# Shaping a nanobody against a B12-binding domain

The target is a B12-binding domain-containing protein from unclassified Candidatus Bathyarchaeota. Its site combines a helical face, bearing both charged and nonpolar residues, with neighboring strands, loops and the start of another helix.

Target sequence: MRKKNKKTRILLSKVGVDVHDRGLKVIAAALRDAGMEVIYLGASRFQDEIVKSAEEEDVDAIGISSMEGMHHVKIPELMKELREKKIEVPVVCGGIIPMNEANDLKERHGVYEVFSPGSTLKEIVECFRKCTS

Starting nanobody, the first parent sequence: EVKLVESGGGLVQPGGSLRLSCAASGFTSKIISMAWYRQTPGKQRDLVADIFVDDITDYGDSVKGRFTISRDNTKNTVYLQMNSLKPEDTAVYYCTAPDENFYPFDEEYYSWGQGTQVTVSS

Predicted complex (target, then binder):
Amino acid sequence: MRKKNKKTRILLSKVGVDVHDRGLKVIAAALRDAGMEVIYLGASRFQDEIVKSAEEEDVDAIGISSMEGMHHVKIPELMKELREKKIEVPVVCGGIIPMNEANDLKERHGVYEVFSPGSTLKEIVECFRKCTS
Amino acid sequence: EVKLVESGGGLVQPGGSLRLSCAASGFTSKIISMAWYRQTPGKQRDLVADIFVDDITDYGDSVKGRFTISRDNTKNTVYLQMNSLKPEDTAVYYCTAPDENFYPFDEEYYSWGQGTQVTVSS
């Protein structure tokens, strides 16, 4: 575990073909303002790019934004690839994700937390702080 | 009440300069980001420049090297310095920031100003 002067390092990315990333950039800025380091991959990333960067940057957690309709395929695929590479960091997801699918992602696929509409930026930042402490 | 007020728009000749200001008030928490968008009739709003709480900036491709976004944290004010203006920069310029209902995984829930007109013509 890194000690007092080391910044927690968070990888942020969208998964899939969506190029809209304004909200993810706001998360990145909020995490940096909270004293964390952010590796920002951006939009339209595939699982192999995310896994490669997580390994190369030795990140402490991964934050994923997913479009509606893609999370039930893309997130499980990502979690499988992370396990195959023995990358055991917490993964936090967000999007418009129905409760039953959010529960499945956490219970069956090992996602640490799933955010839905109504969640606040403060709650998201505190989640990353908690899962990396 | 959250409020964003743009000023500094006007008529300018090609090659000229303008400085836009956006004053924010009524925000109850730290403003993580402020941005400028512009819109021409019949088109969607396009990103011009972003500035974040840690002073990281981002620019639209067509304005890089000509426009500079900056802020004054003591006044909750963001500026857009526009140099080397071209006729294609003619638009209504809007200031925006995340509001209290902001959900980062959705593309909505920003507060917007009323806009200020910039016209670049001979």

Residues are numbered sequentially along each chain, not by an antibody scheme. All structures and binding outcomes here are computed, not measured.

## Step 1: V53K and P104I

Binder V53 rests on target D33, and binder P104 against target G23, I27 and I124, so what do V53K and P104I do?

Predicted affinity is far lower. The variant cannot be placed reliably on the target, so contacts offer no explanation.

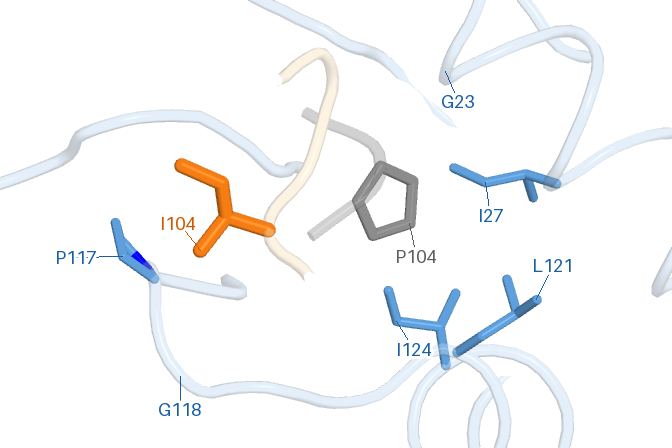
P104I is overlaid on the parent's pose near target G23, I27 and I124, with the old side chain gray, the new orange and target residues blue. Dashes in these pictures mark polar contacts in a single prediction; the text goes by what most predictions agree on, which may be fewer bonds.

## Step 2: Y103S and F105L

In the binder's CDR3 loop, Y103 hydrogen-bonds to the target backbone at G95, F115 and S116, while F105 touches target I27, S65, G94, G95 and I124. What happens when Y103S and F105L shrink both?

Predicted affinity is about the same, and the parent sequence stays. Serine bonds to the backbone of target G118 and S119, and leucine meets target G94, F115 and S116. These contacts may offset those lost.

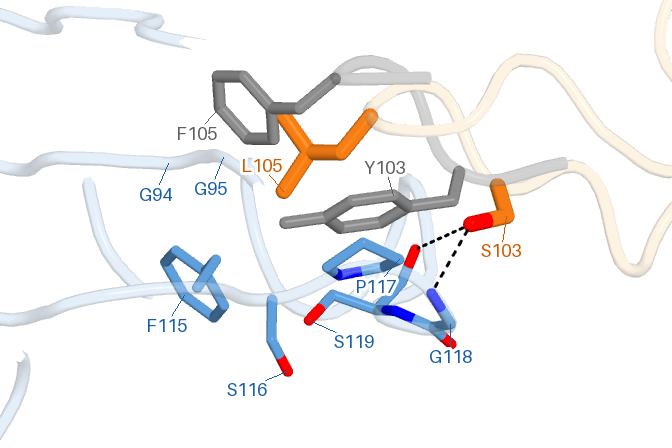
Y103S and F105L appear with target G94, F115, G118 and S119.

## Step 3: I32L and P104L

How do I32L and P104L fare, given that I32 in CDR1 covers target V26, A29 and A30, and binder P104 meets target G23, I27 and I124?

The variant is predicted to bind much worse. Binder L32 keeps only target A30, L104 just grazes target G23, and Y103 loses target G95. Leucine is nonpolar too, so the trouble is probably shape.

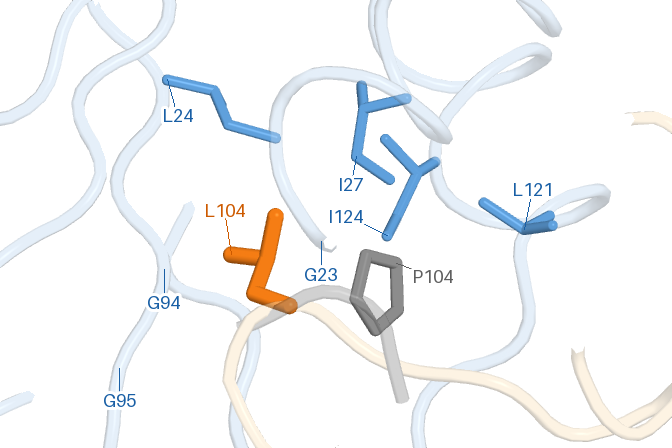
P104L is shown among target G23, I27 and I124.

## Step 4: F52W and E107T

F52 in CDR2 lies across target K25, V26 and A29, and E107 in CDR3 touches target H20. What follows from F52W and E107T?

Predicted affinity is much lower, with no dependable binding arrangement. Tryptophan may be too bulky against the helix, though its effect cannot be separated from that of E107T.

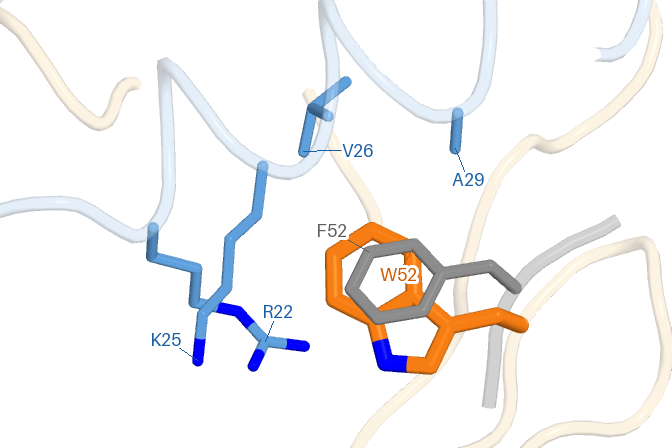
F52W appears beside target K25, V26 and A29.

## Step 5: V53I and D106T

What about V53I and D106T, where binder V53 contacts target D33 and binder D106 only brushes target I96?

This variant is predicted to bind better and becomes the parent sequence. Isoleucine keeps the contact with target D33, threonine settles against target I96, and binder F105 gains target F115. An uncharged threonine plausibly suits a nonpolar neighbor better than aspartate does, but either mutation could be responsible.

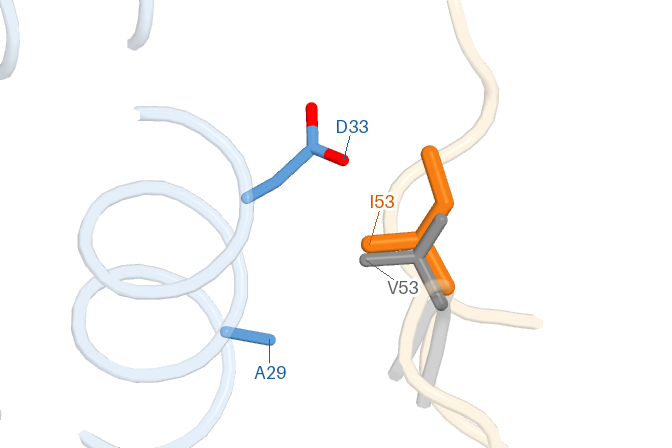
V53I is drawn with target A29 and D33.

## Step 6: P98V and Y103P

In CDR3, P98 now scarcely reaches target V26, while Y103 still bonds to the backbone of target G95, F115 and S116. How do P98V and Y103P compare?

Predicted affinity is higher, and both mutations are carried forward. Valine presses against target V26, and proline trades the tyrosine's contacts for one with target G118. New backbone-to-backbone hydrogen bonds join binder E100 to target L121 and K122, and binder F102 to target L121. Because proline restricts the backbone, relocating it may reshape the loop to meet the start of this helix.

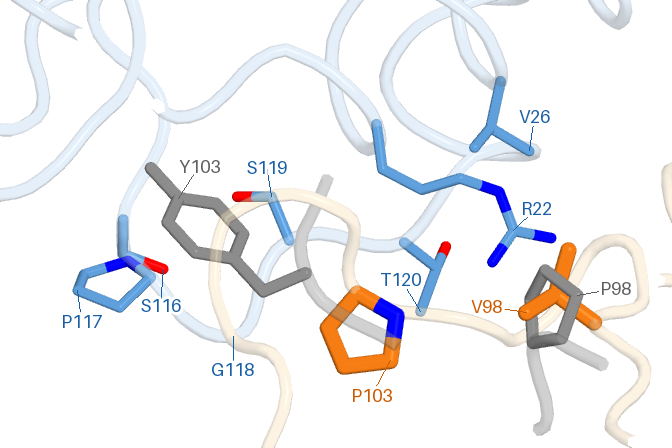
P98V and Y103P are shown with target V26, P117 and G118.

## Step 7: N101P and F105G

Binder N101 grazes target T120, whereas binder F105 nestles among target I27, M67, G94, G95, F115 and I124. What comes of N101P and F105G?

The pair is predicted to bind far worse, and its placement is uncertain. Glycine probably leaves the ring's pocket empty, and another proline may also distort CDR3.

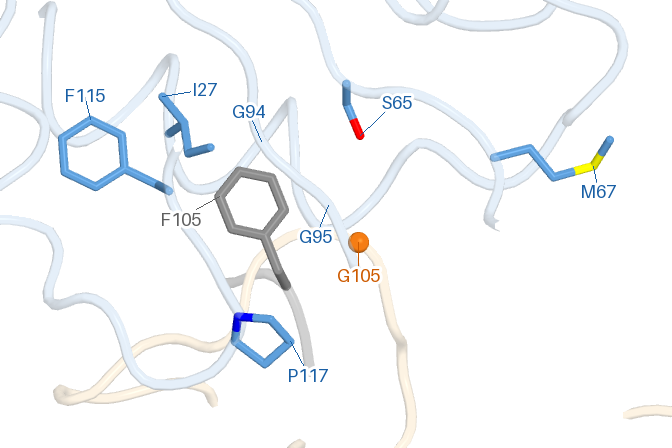
F105G appears amid target I27, M67, G94 and F115.

## Step 8: N101E and P104F

With binder N101 only skimming target T120, and binder P104 seated against target G23, I27, L121 and I124, what do N101E and P104F bring?

Predicted affinity is lower. Glutamate forms a salt bridge with target K122, and phenylalanine adds target V26 and backbone bonds to target G118 and S119. However, binder F102 loses its packing against target L121, and binder F105 loses target I27. The new ring may displace its neighbors.

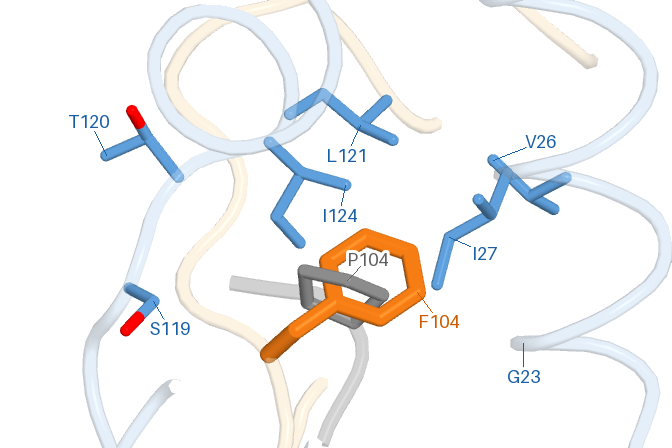
P104F is drawn near target V26, I27 and L121.

## Step 9: I56V and P104Y

I56 in CDR2 leans on target R32, and binder P104 occupies the same patch around target I27. What is the effect of I56V with P104Y?

The nanobody is predicted to bind worse. Valine hardly reaches target R32. Tyrosine hydrogen-bonds to the backbone of target G23 and L24, but binder F105 again loses target I27, suggesting that adjacent rings compete for room.

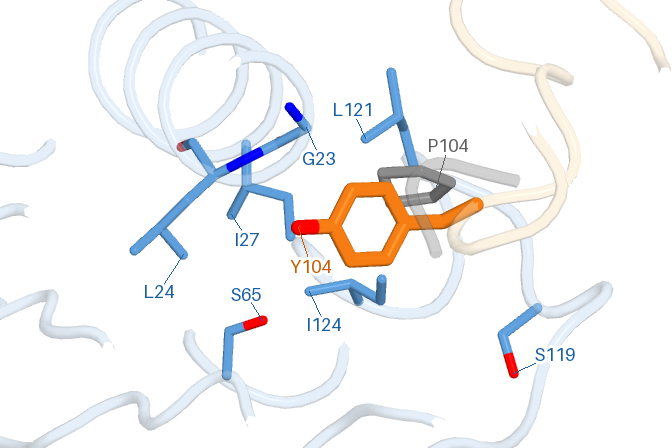
P104Y is shown beside target G23, L24 and I27.

## Step 10: P104F and Y110D

What if P104F, at that same patch, comes with Y110D, which replaces a CDR3 tyrosine in faint contact with target R22?

Predicted affinity is lower, even though aspartate forms a salt bridge with target R22. Binder F102 loses both its bond and its packing with target L121, and binder F105 loses target I27. That last loss recurs in all three variants with an aromatic residue at binder position 104, which points to crowding.

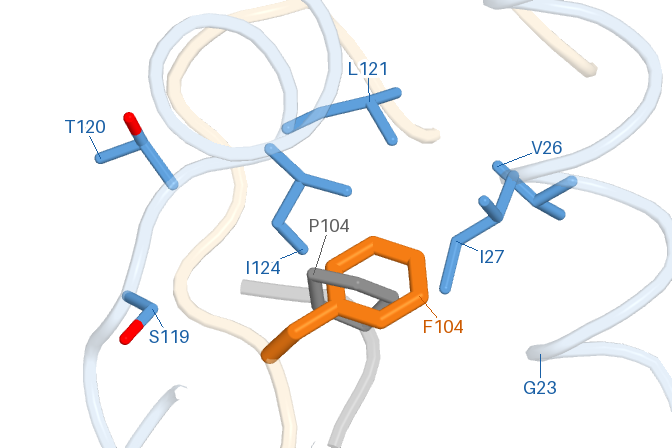
P104F appears with target G23, I27 and L121.

## Step 11: D99W and N101D

In CDR3, D99 lightly touches target L121, and N101 does the same to target T120. Where do D99W and N101D lead?

The result is predicted to bind worse. Both new residues remain at the margin of the interface, so the contacts do not explain the drop.

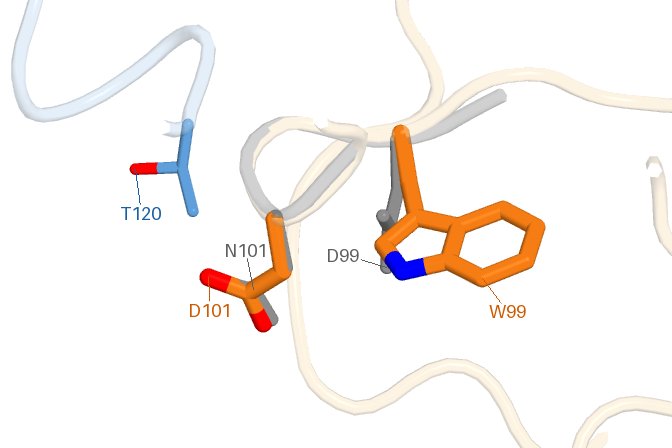
D99W and N101D are drawn with target T120.

## Step 12: K30L and F102E

K30 in CDR1 forms a salt bridge with target D33, and F102 in CDR3 both lies against target L121 and bonds to its backbone. What do K30L and F102E change?

Predicted affinity is lower. Leucine cannot form the salt bridge, while glutamate keeps the backbone bond but not the nonpolar contact. Either loss could contribute.

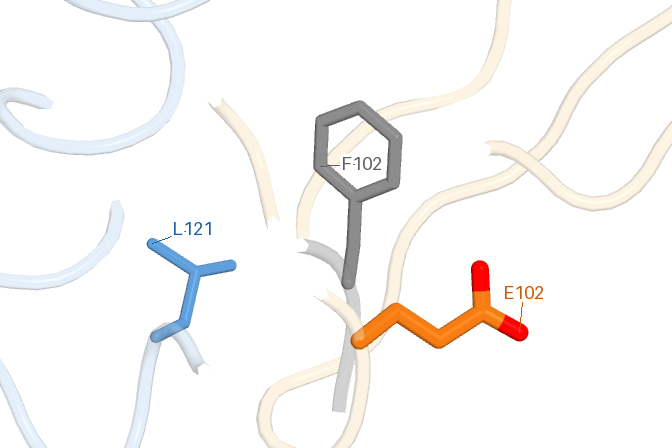
F102E is shown next to target L121.

## Step 13: A35Q and D50Y

Target R22 is grazed by A35 in CDR1 and held in a salt bridge by D50 in CDR2. How does the nanobody respond to A35Q and D50Y?

It is predicted to bind much worse, and no trustworthy complex emerges. Removing the negative charge while enlarging both side chains probably leaves the arginine poorly accommodated.

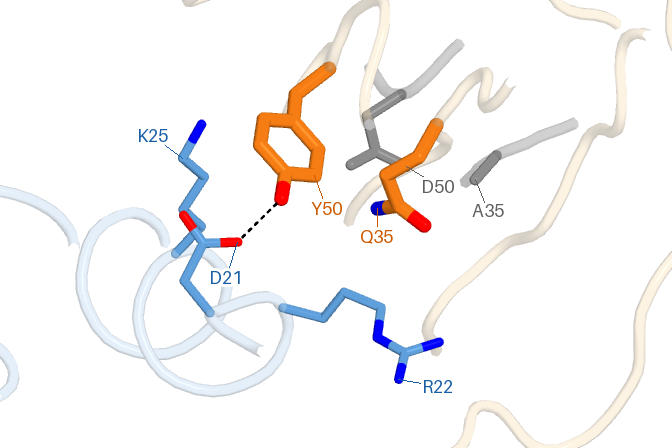
A35Q and D50Y appear near target D21, R22 and K25.

## Step 14: D50P and T106L

Binder D50 pairs with target R22, and binder T106 now just brushes target P117, so what happens with D50P and T106L?

Predicted affinity is far lower, with no reliable placement. Both variants lacking binder D50 fare poorly, suggesting that its salt bridge matters, although neither isolates it and proline could also disturb the fold.

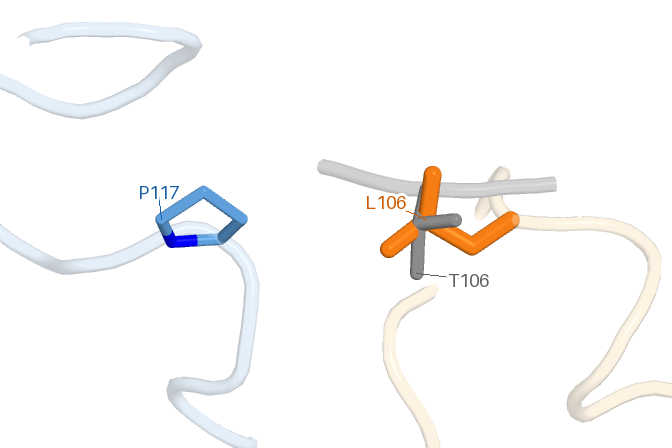
T106L is overlaid on the parent's pose beside target P117.

## Step 15: D54R and I56V

In CDR2, D54 forms a salt bridge with target R32, and I56 rests against the same arginine. What results from D54R and I56V?

The variant is predicted to bind far worse. The new arginine only skims target R32 and D33, valine has no lasting contact, and binder E100 ends up near the like charge of target D33. Replacing an attractive charge pair with two positive charges is a likely contributor.

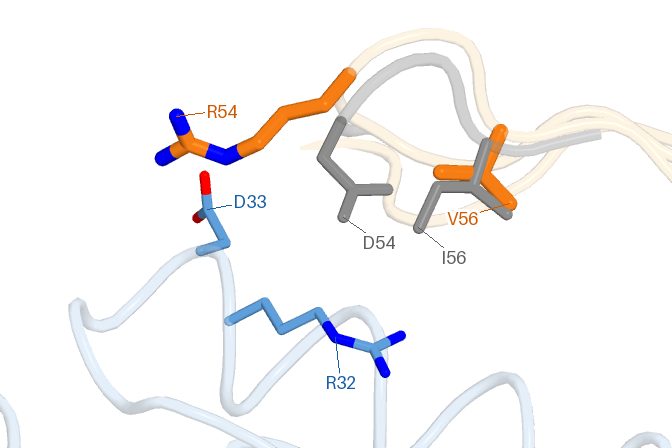
D54R and I56V are shown with target R32 and D33.

## What does this target want from a binder?

The best design comes from step 6 and carries V53I, P98V, Y103P and D106T. Its modelled interface is confident, and its predicted affinity is far higher than that of the start.

Final sequence: EVKLVESGGGLVQPGGSLRLSCAASGFTSKIISMAWYRQTPGKQRDLVADIFIDDITDYGDSVKGRFTISRDNTKNTVYLQMNSLKPEDTAVYYCTAVDENFPPFTEEYYSWGQGTQVTVSS

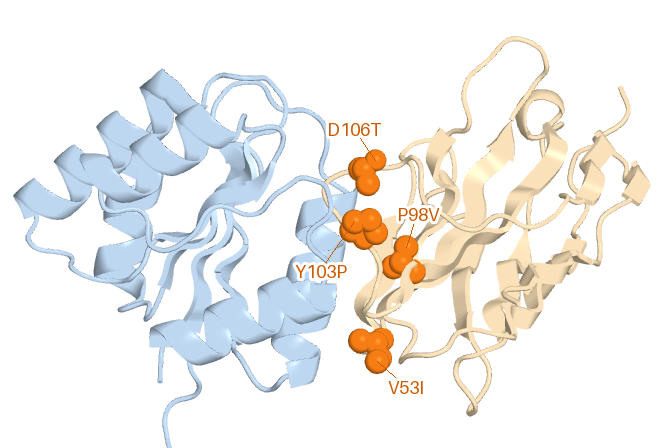
The whole final complex has the target in pale blue and the binder in pale orange, with side chains that differ from the start as orange spheres.

Mutations came in pairs, so preferences at single positions are inferences. Along the helical face, the predictions favor complementary charges: binder K30, D50, D54 and D58 opposite target D33, R22, R32 and K25, respectively. Between them, nonpolar binder I32, F52 and V98 cover target V26, A29 and A30.

In CDR3, they favor a backbone that hydrogen-bonds to target L121 and K122, seen with valine at binder position 98 and proline at 103. They also favor a compact proline at 104 and nonpolar side chains at 102 and 105. Phenylalanine serves at both, though leucine at 105 is tolerated alongside Y103S.

The predictions argue against larger residues at binder position 104, glycine at 105, and loss of the charges at 30, 50 or 54. An added salt bridge or hydrogen bond need not raise predicted affinity when neighboring residues lose their fit.